A binder for this site on a Planctomycetota peroxiredoxin faces a mixed chemical problem. Glutamates and arginines lie among small nonpolar residues and exposed backbone, so covering the surface means displacing water from groups that may need new partners.

Target sequence: MPPVLPDNSRLTPRAEPLAAGEQAPEFTLLDSERQPVSLSQLLERARVVVLSFFPFAFTSVCGKEMTDFTRSRERFAERGAAVVGVSCDSFAALKAWKERDGIAIPLLSDWRRQVCRAYGLWWSELETAGRGTVVVGPGRKVLWASAREPSCALDVEEALAALDAATERR

Starting nanobody (VHH): QVQLQESGGGLVQAGGSLRLSCAASGYTDDINIIGWYRQAPGKEREFVAAINTRGRAYYADSVKGRFTISRDNAKNTVYLQMNSLKPEDTAVYYCAAVSRGSTLYDYWGQGTQVTVSS

This is the structural model for those sequences.
Amino acid sequence: MPPVLPDNSRLTPRAEPLAAGEQAPEFTLLDSERQPVSLSQLLERARVVVLSFFPFAFTSVCGKEMTDFTRSRERFAERGAAVVGVSCDSFAALKAWKERDGIAIPLLSDWRRQVCRAYGLWWSELETAGRGTVVVGPGRKVLWASAREPSCALDVEEALAALDAATERR
Amino acid sequence: QVQLQESGGGLVQAGGSLRLSCAASGYTDDINIIGWYRQAPGKEREFVAAINTRGRAYYADSVKGRFTISRDNAKNTVYLQMNSLKPEDTAVYYCAAVSRGSTLYDYWGQGTQVTVSS
């Protein structure tokens, strides 16, 4: 039986990316193995979730980001952070891409574009997710966020430094 | 490949203290971070505290200043000192660990009950 796509239709699009201190919208998306994954489920198994939105599988900037996250996954894990990628590609495309490029982090399919729009990470000209990283802590509180031009891959050192700074805030 | 065994739960009056222990065995060099989650009846499981291999500790806001996580590397044991306990701290406390090849908590203990009476 084909899987039923999770319903995120209650989410409201926003123009601006989420900022630190806001509450990240709840969502459920299929991963590349067609299993439903929700933000709250991830937070039951990780102190912090790093959501990395990207425009397209199989492209060079997106590939650099996902392979950099893959290479650094133990450094995120030792900080109690789970890393998850999100794009508007089909779950089948994401699966093929993970296999081809050895991407070890979970990839979620925002096929209906509802989550990226609710996170303010929308690239209207190509009707896909914008490039951005949102670090989410307990209670779905945004700890740090970085929206970037589509051509600008995230430096994972910046995300790691943000995780460290967020836990040191007084 | 990693086994986690909690101990030290029980019944305590509000304002009191308990110390939970989590003994790790098996392939313990595979642990990247270890800590505690808790689940109250009818609630989702929530993060409490964790400590990584370098000794850096992380706390949920609701317990910061009252709970202290520590480790004894010689005994492969992690401790959660819980002071100034409140009735809302009543829950099953689970020891949990992230392996080096994962970003999610893959190892879980059986849980120990902590009950804080008013």
């Amino acid at each position: 039986m084909p899987p039923v796509l999770p319903d995120n239709s209650r989410l409201t699009p926003r123009a601006e990316p989420l900022a630190a201190g806001e509450q990240a919208p709840e969502f459920t998306l299929l991963d590349s193995e067609r299993q439903p994954v929700s933000l709250s489920q991830l937070l039951e198994r990780a102190r912090v979730v790093v959501l990395s939105f990207f425009p397209f599988a199989f492209t060079s900037v997106c590939g650099k980001e996902m392979t950099d996250f893959t290479r650094s996954r133990e450094r995120f894990a030792e900080r109690g952070a789970a890393v998850v990628g999100v794009s508007c590609d089909s779950f089948a495309a994401l699966k093929a891409w993970k296999e081809r490029d050895g991407i070890a982090i979970p990839l979620l399919s925002d096929w209906r574009r509802q989550v990226c729009r609710a996170y303010g990470l929308w690239w209207s000209e190509l009707e896909t997710a914008g490039r951005g990283t949102v670090v989410v802590g307990p209670g779905r509180k945004v700890l740090w966020a970085s929206a970037r031009e589509p051509s600008c891959a995230l430096d994972v050192e910046e995300a790691l430094a943000a995780l460290d700074a967020a836990t040191e805030r007084r | 490949q990693v086994q986690l065994q909690e101990s030290g739960g029980g019944l305590v009056q509000a304002g009191g203290s308990l110390r939970l222990s989590c003994a790790a065995s098996g392939y313990t060099d595979d642990i990247n971070i270890i800590g505690w989650y808790r689940q109250a009846p009818g609630k989702e499981r929530e993060f409490v505290a964790a400590i990584n291999t370098r000794g850096r500790a992380y706390y949920a806001d609701s317990v910061k200043g009252r709970f202290t996580i520590s480790r004894d590397n010689a005994k492969n044991t992690v401790y959660l000192q819980m002071n100034s306990l409140k009735p809302e701290d009543t829950a099953v406390y689970y020891c949990a660990a992230v392996s080096r090849g994962s970003t999610l908590y893959d190892y879980w203990g059986q849980g120990t009950q902590v009950t804080v009476s008013s």

Every structure and binding outcome here comes from computation rather than experiment. Numbering runs sequentially along each chain, not by an antibody scheme, and residues belong to the binder unless marked as the target's. The working design is the best so far, initially the starting nanobody.

## Variant 1

Problem: Were the binder to carry L104F in CDR3, how would it fare?

Solution: It is predicted to bind better. Leucine rests against target R45 and A82, while phenylalanine also reaches target L42, A46 and P106, probably filling this largely nonpolar patch more fully. Elsewhere, Y58 and G101 gain hydrogen bonds and R56 loses its salt bridge to target E168. The mutation is kept.

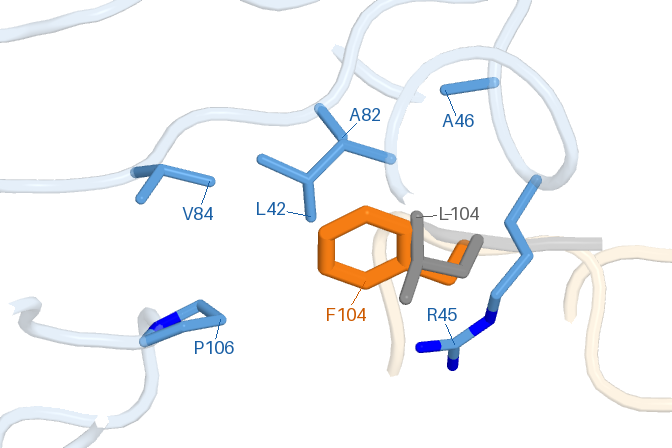
L104F beside target L42, R45, A82 and P106, with the old side chain gray, the new one orange and target residues blue. Dashes in these pictures mark polar contacts in a single prediction; some don't hold up in repeat predictions, and the text doesn't count them.

## Variant 2

Problem: Does G101W in CDR3 damage binding?

Solution: It does; predicted binding suffers greatly. The glycine backbone hydrogen-bonds to target R73, but the tryptophan variant cannot be placed reliably. This position may need glycine's small size or backbone freedom, and G101 stays.

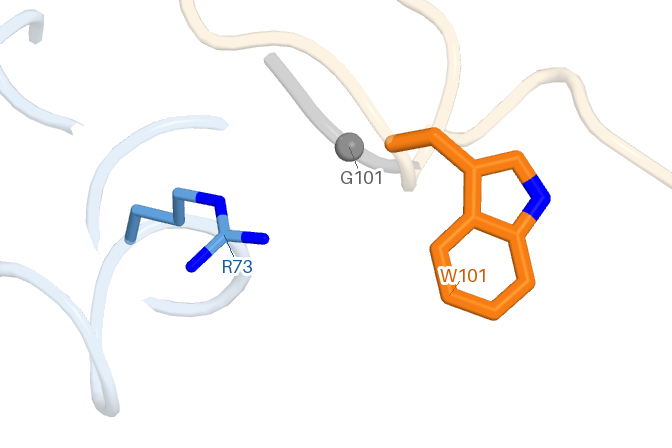
G101W overlaid on the earlier pose, near target R73.

## Variant 3

Problem: Following F104Y, how does the binder compare with the working design?

Solution: It binds far worse in the model, with no dependable pose. Tyrosine adds only a hydroxyl, which may lack room or a polar partner among target L42, A82 and P106. F104 stays.

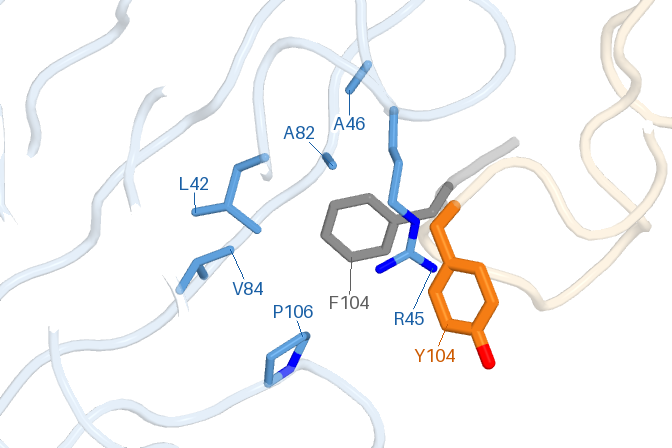
F104Y overlaid on the earlier pose, near target L42, A82 and P106.

## Variant 4

Problem: Is the variant with V98I and S102A, both in CDR3, a stronger binder?

Solution: Yes, it is predicted to be much stronger. V98 only grazes target A77, whereas the longer isoleucine settles against target G80. Residue 102 sheds its hydroxyl and still just brushes target A77. A closer nonpolar fit is plausible, though neither mutation is tested alone. Both are kept.

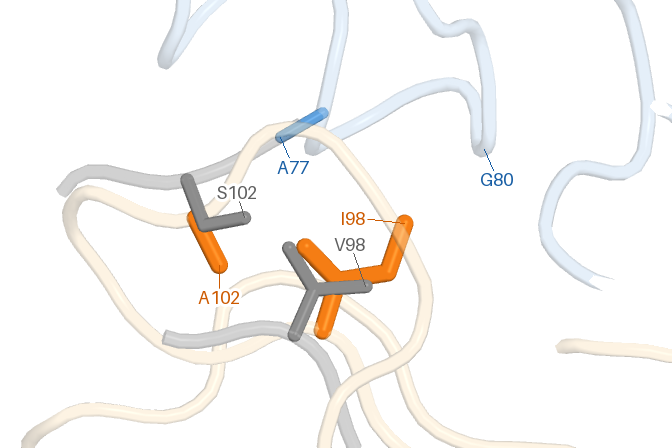
V98I and S102A with target A77 and G80.

## Variant 5

Problem: Do I33T in CDR1 and N52S in CDR2 make the binder stick better?

Solution: No, computed binding worsens. Threonine trades packing against target G80 for hydrogen bonds to the backbone of target A77 and E78. The shorter serine loses asparagine's bond to the target E78 backbone, and I98 slips off target G80. The losses may outweigh the gains, and the pair is dropped.

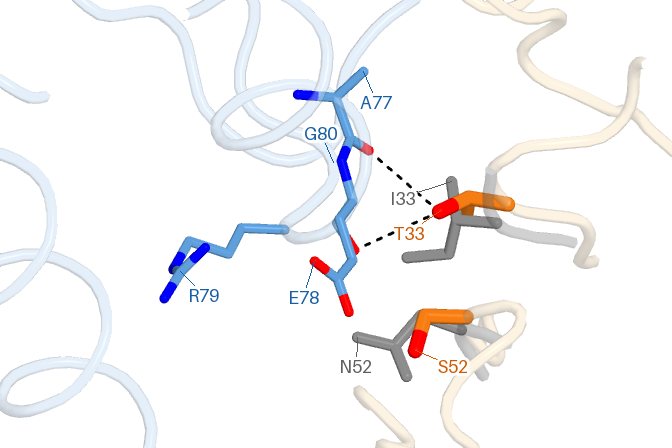
I33T and N52S with target A77, E78 and G80.

## Variant 6

Problem: How would the binder fare with Y58S in CDR2 and A102R, F104W and Y105F in CDR3?

Solution: Far worse, by prediction. The mutations alter aromatics that lie against target R47 (Y58) and target R45 (F104 and Y105). Without a trustworthy pose the cause remains open, and none is kept.

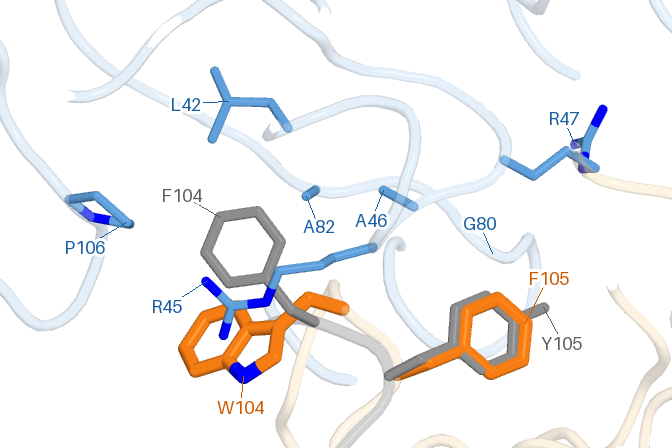
F104W and Y105F overlaid on the earlier pose, near target L42, R45, A46 and P106.

## Variant 7

Problem: Does R100K in CDR3 damage binding?

Solution: It doesn't; predicted binding is about the same. Both long, positive side chains lie against target E74, so lysine seems an adequate substitute. The working design retains R100.

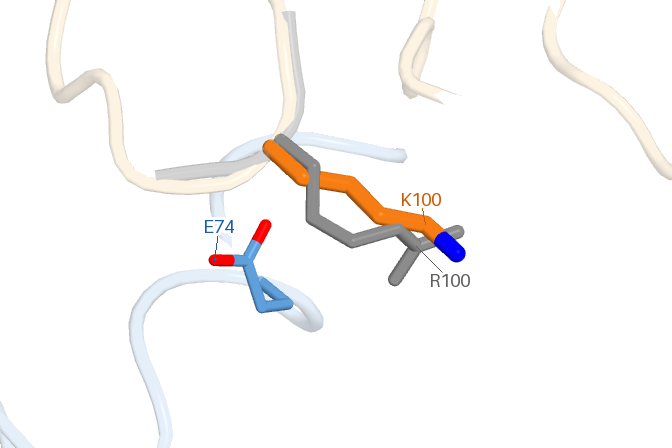
R100K with target E74.

## Variant 8

Problem: Following D30S, N32V and I33T in CDR1 and T103N in CDR3, how does the binder compare?

Solution: It is expected to bind better. Residue 30 has no lasting contact in either form. V32 gives up a hydrogen bond to target E74 but lies along target E74, A77 and E78, while T33 bonds to that helix's backbone. N103 leaves target A82, stays against target P106 and hydrogen-bonds to the backbone of target A104. R100 also gains a salt bridge to target E74. The credit cannot be divided, and all four are kept.

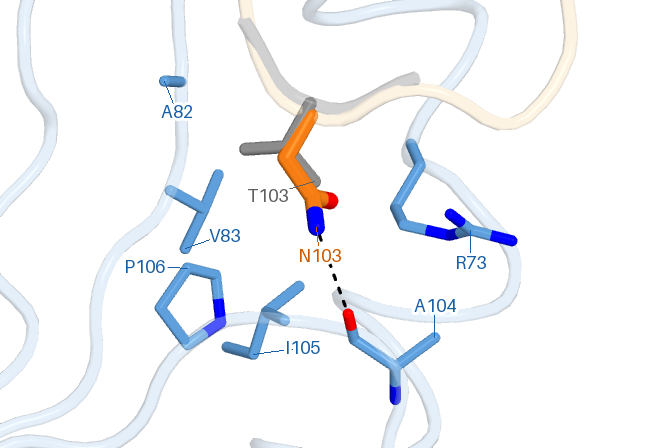
T103N with target A82, A104 and P106.

## Variant 9

Problem: Is the T33I variant a stronger binder?

Solution: No, it is predicted to be roughly equivalent. Isoleucine loses the bonds to the backbone of target A77 and E78 and only skims the surface. Those bonds may merely repay the cost of removing water, which also casts suspicion on N52S in variant 5. T33 stays.

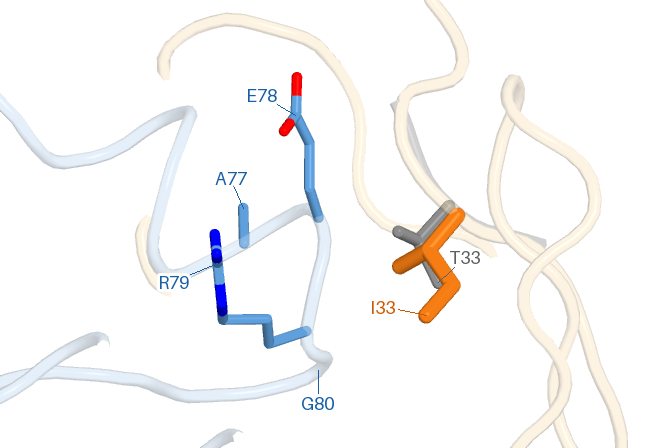
T33I with target A77, E78, R79 and G80.

## Variant 10

Problem: Does N103K make the binder stick better?

Solution: No, modelled binding is worse. Lysine preserves the contacts with target A104 and P106 but brings a positive charge near target K98, and G101 loses its bond to target R73. Repulsion is a plausible cause. N103 stays.

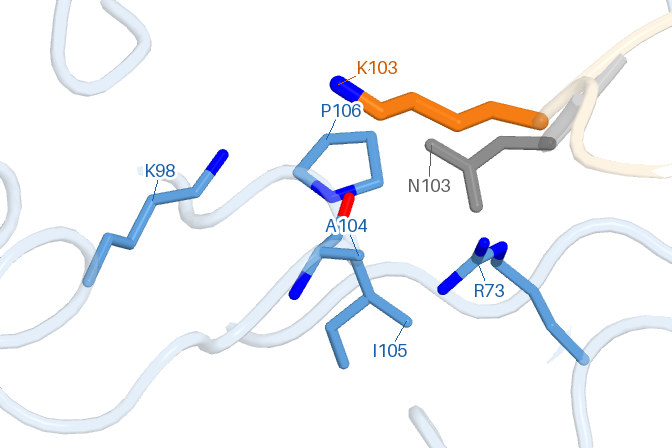
N103K with target R73, K98, A104 and P106.

## Variant 11

Problem: Were the binder to carry R56Y in CDR2 and G101D, how would it fare?

Solution: It is predicted to fare far worse. Tyrosine exchanges a salt bridge with target D164 for packing against target R169 and R170. D101 preserves the backbone bond to target R73. Either the lost charge pair or the replaced glycine could be responsible, and both mutations are dropped.

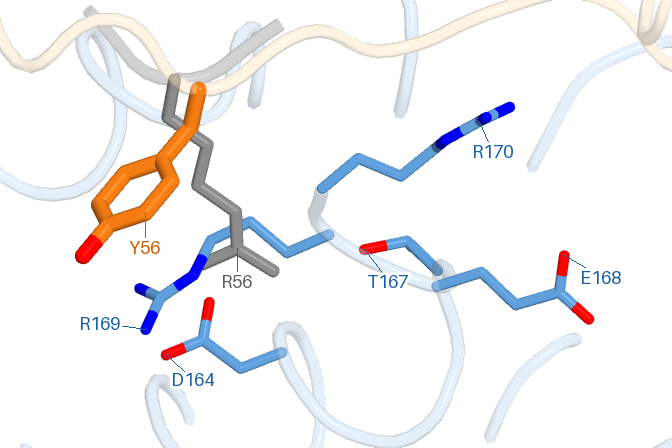
R56Y with target D164, R169 and R170.

## Variant 12

Problem: Do T33S, Y58F, R100N and G101E together damage binding?

Solution: They do; computed binding suffers badly. S33 loses the bonds to the target helix backbone, and N100 loses the salt bridge to target E74. F58 and E101 retain their predecessors' contacts. A more negative CDR3 may suit this acidic helix poorly, but no cause is isolated. None is kept.

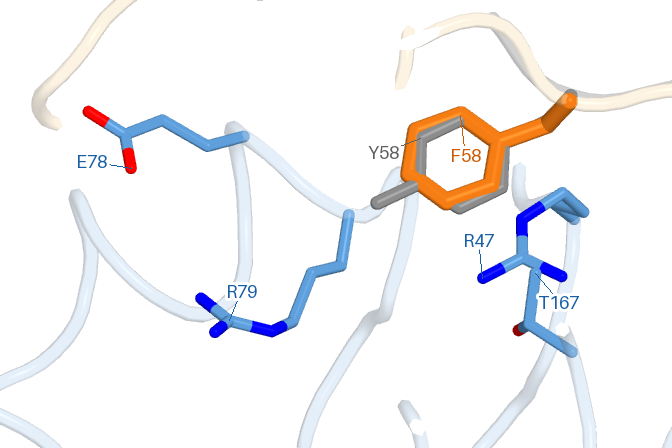
Y58F with target R47, R79 and T167.

## Variant 13

Problem: Following V32A, G101L, N103L and F104S, how does the binder compare?

Solution: It is predicted to bind far worse, and its placement is uncertain. The mutations remove the ring beside target L42 and the amide beside target A104, shrink residue 32 and enlarge residue 101. Any of these could matter, and all are discarded.

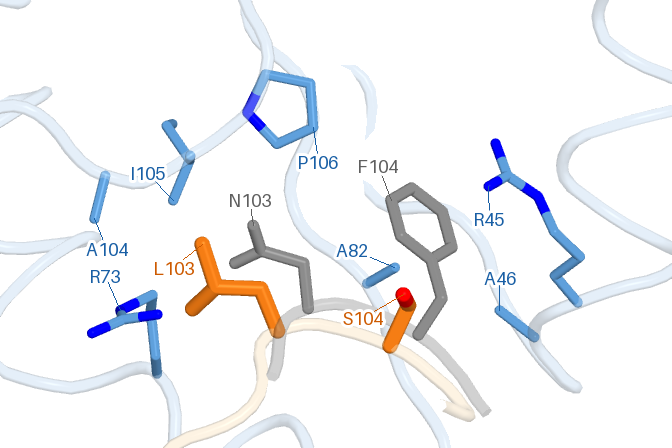
N103L and F104S overlaid on the earlier pose, near target R45, A82, A104 and P106.

## Variant 14

Problem: Is the variant with N52S and R54Q in CDR2, plus N103L and F104L, a stronger binder?

Solution: No, it is much weaker in the model. Target E78 loses its hydrogen bond from N52 and its salt bridge with R54. L103 lacks the bond to target A104, and L104 no longer reaches target A82 or P106. The losses probably accumulate, and the working design stands.

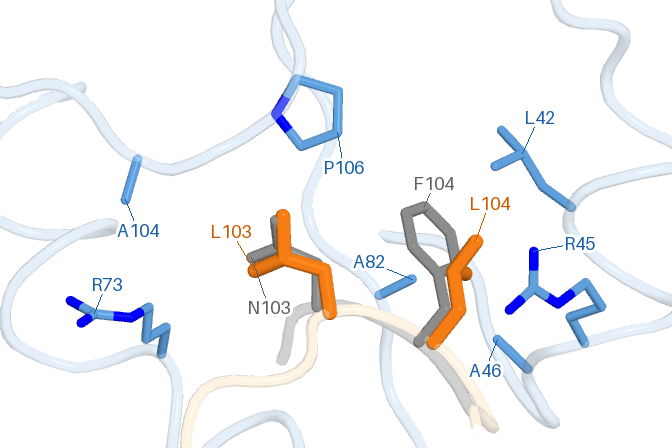
F104L and N103L with target L42, R45, R73, A82, A104 and P106.

## Variant 15

Problem: Does Y58S alone make the binder stick better?

Solution: No, it worsens predicted binding. Tyrosine lies against target R47, R79 and T167, whereas serine scarcely reaches target R47. The broad ring appears to supply useful packing, so Y58 stays.

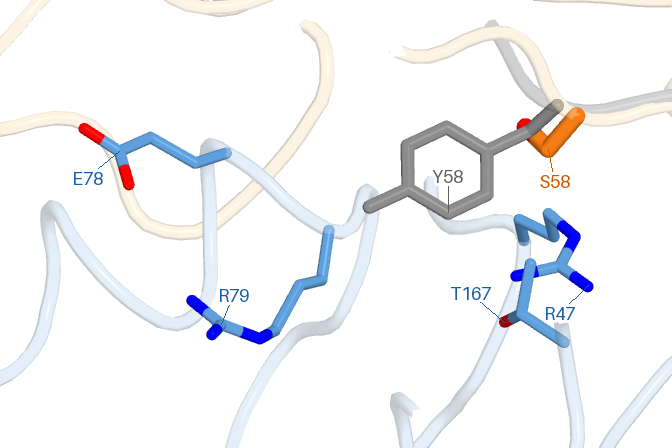
Y58S with target R47, R79 and T167.

## Variant 16

Problem: How would the binder fare with V32Y and T33V?

Solution: It is expected to fare far worse. Y32 hydrogen-bonds to target E74 but no longer covers target A77 and E78. V33 touches target E78 without threonine's hydrogen bonds, and G101 and N103 lose their bonds to target R73 and A104. Since position 33 tolerates isoleucine, tyrosine's bulk is the likelier cause, though it is not tested alone. Neither is kept.

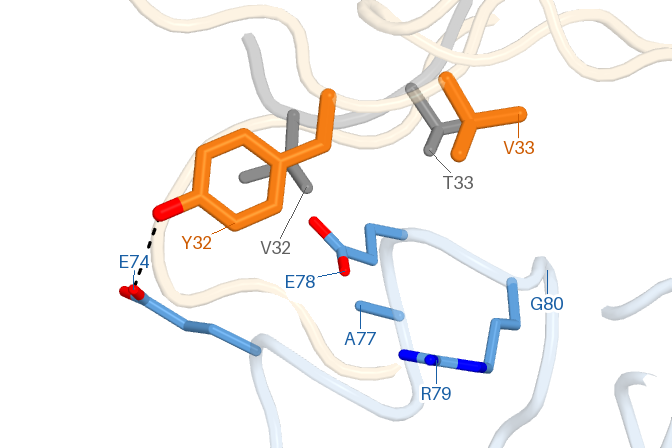
V32Y and T33V with target E74, A77 and E78.

## Variant 17

Problem: Does Y58E damage binding?

Solution: It does; predicted binding suffers. Glutamate gains a salt bridge to target R47 and a hydrogen bond to target T167, but loses the packing against target R79. The new polar contacts apparently fail to repay the lost ring and the cost of taking a charge out of water. Y58 stays.

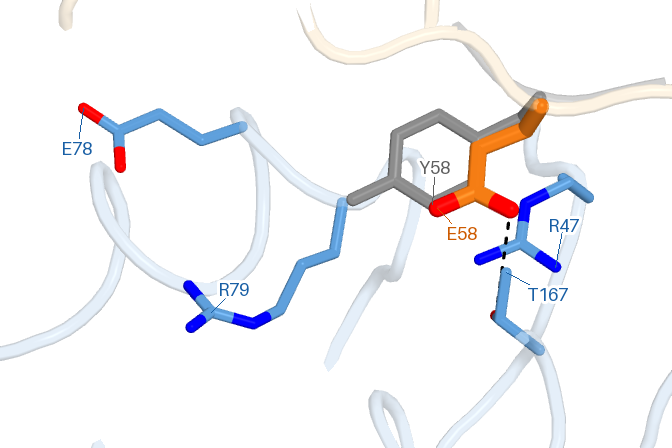
Y58E with target R47, R79 and T167.

## Variant 18

Problem: Following V32E and N103I, how does the binder compare?

Solution: Computed binding is far worse, and no reliable pose emerges. Glutamate would put a negative charge where valine meets target E74 and E78, and isoleucine has no amide to offer the backbone of target A104. Both explanations are conjecture, and neither mutation is kept.

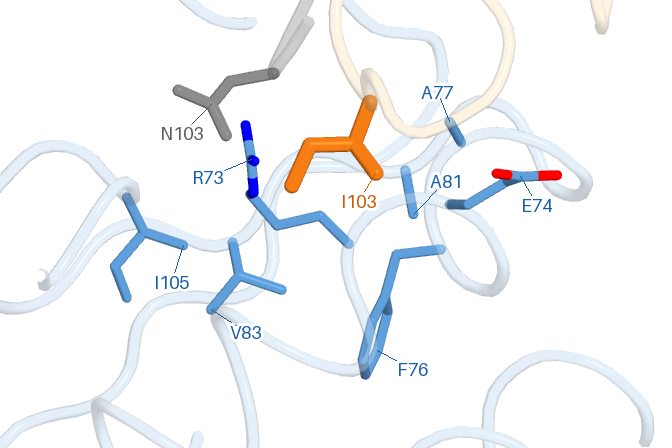
N103I overlaid on the earlier pose, near target R73, F76, V83 and I105.

## What this target wants

The best design is variant 8, which carries D30S, N32V, I33T, V98I, S102A, T103N and L104F. It is predicted to bind far better than the starting nanobody, with a confidently modelled interface.

Final sequence: QVQLQESGGGLVQAGGSLRLSCAASGYTDSIVTIGWYRQAPGKEREFVAAINTRGRAYYADSVKGRFTISRDNAKNTVYLQMNSLKPEDTAVYYCAAISRGANFYDYWGQGTQVTVSS

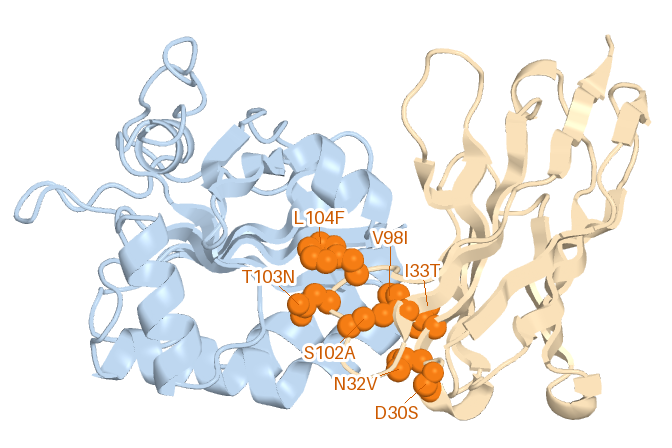
The final complex, with the target pale blue, the binder pale orange and side chains that differ from the start as orange spheres.

The predictions favor two aromatic anchors: phenylalanine at 104, against target L42, R45, A82 and P106, and tyrosine at 58, against target R47, R79 and T167. Y105 and framework Y37 add hydrogen bonds to the backbone of target R45 to R47, and framework F47 rests on target R47.

Around the target's acidic residues, the favored design places positive side chains: R100 at target E74, R54 at target E78 and R56 at target D164. The neutral amides N52 and N103 bond to target backbone, and the aliphatic V32 and I98 cover target A77. Most of these preferences rest on grouped mutations and are less certain. Single mutations suggest some latitude, with threonine or isoleucine at 33 and, in an earlier design, arginine or lysine at 100.

The predictions disfavor a hydroxyl on the ring at 104, serine or glutamate at 58, and lysine at 103 near target K98. They also favor leaving glycine at 101 and avoiding bulk or negative charge at 32, although among those replacements only G101W is tested alone.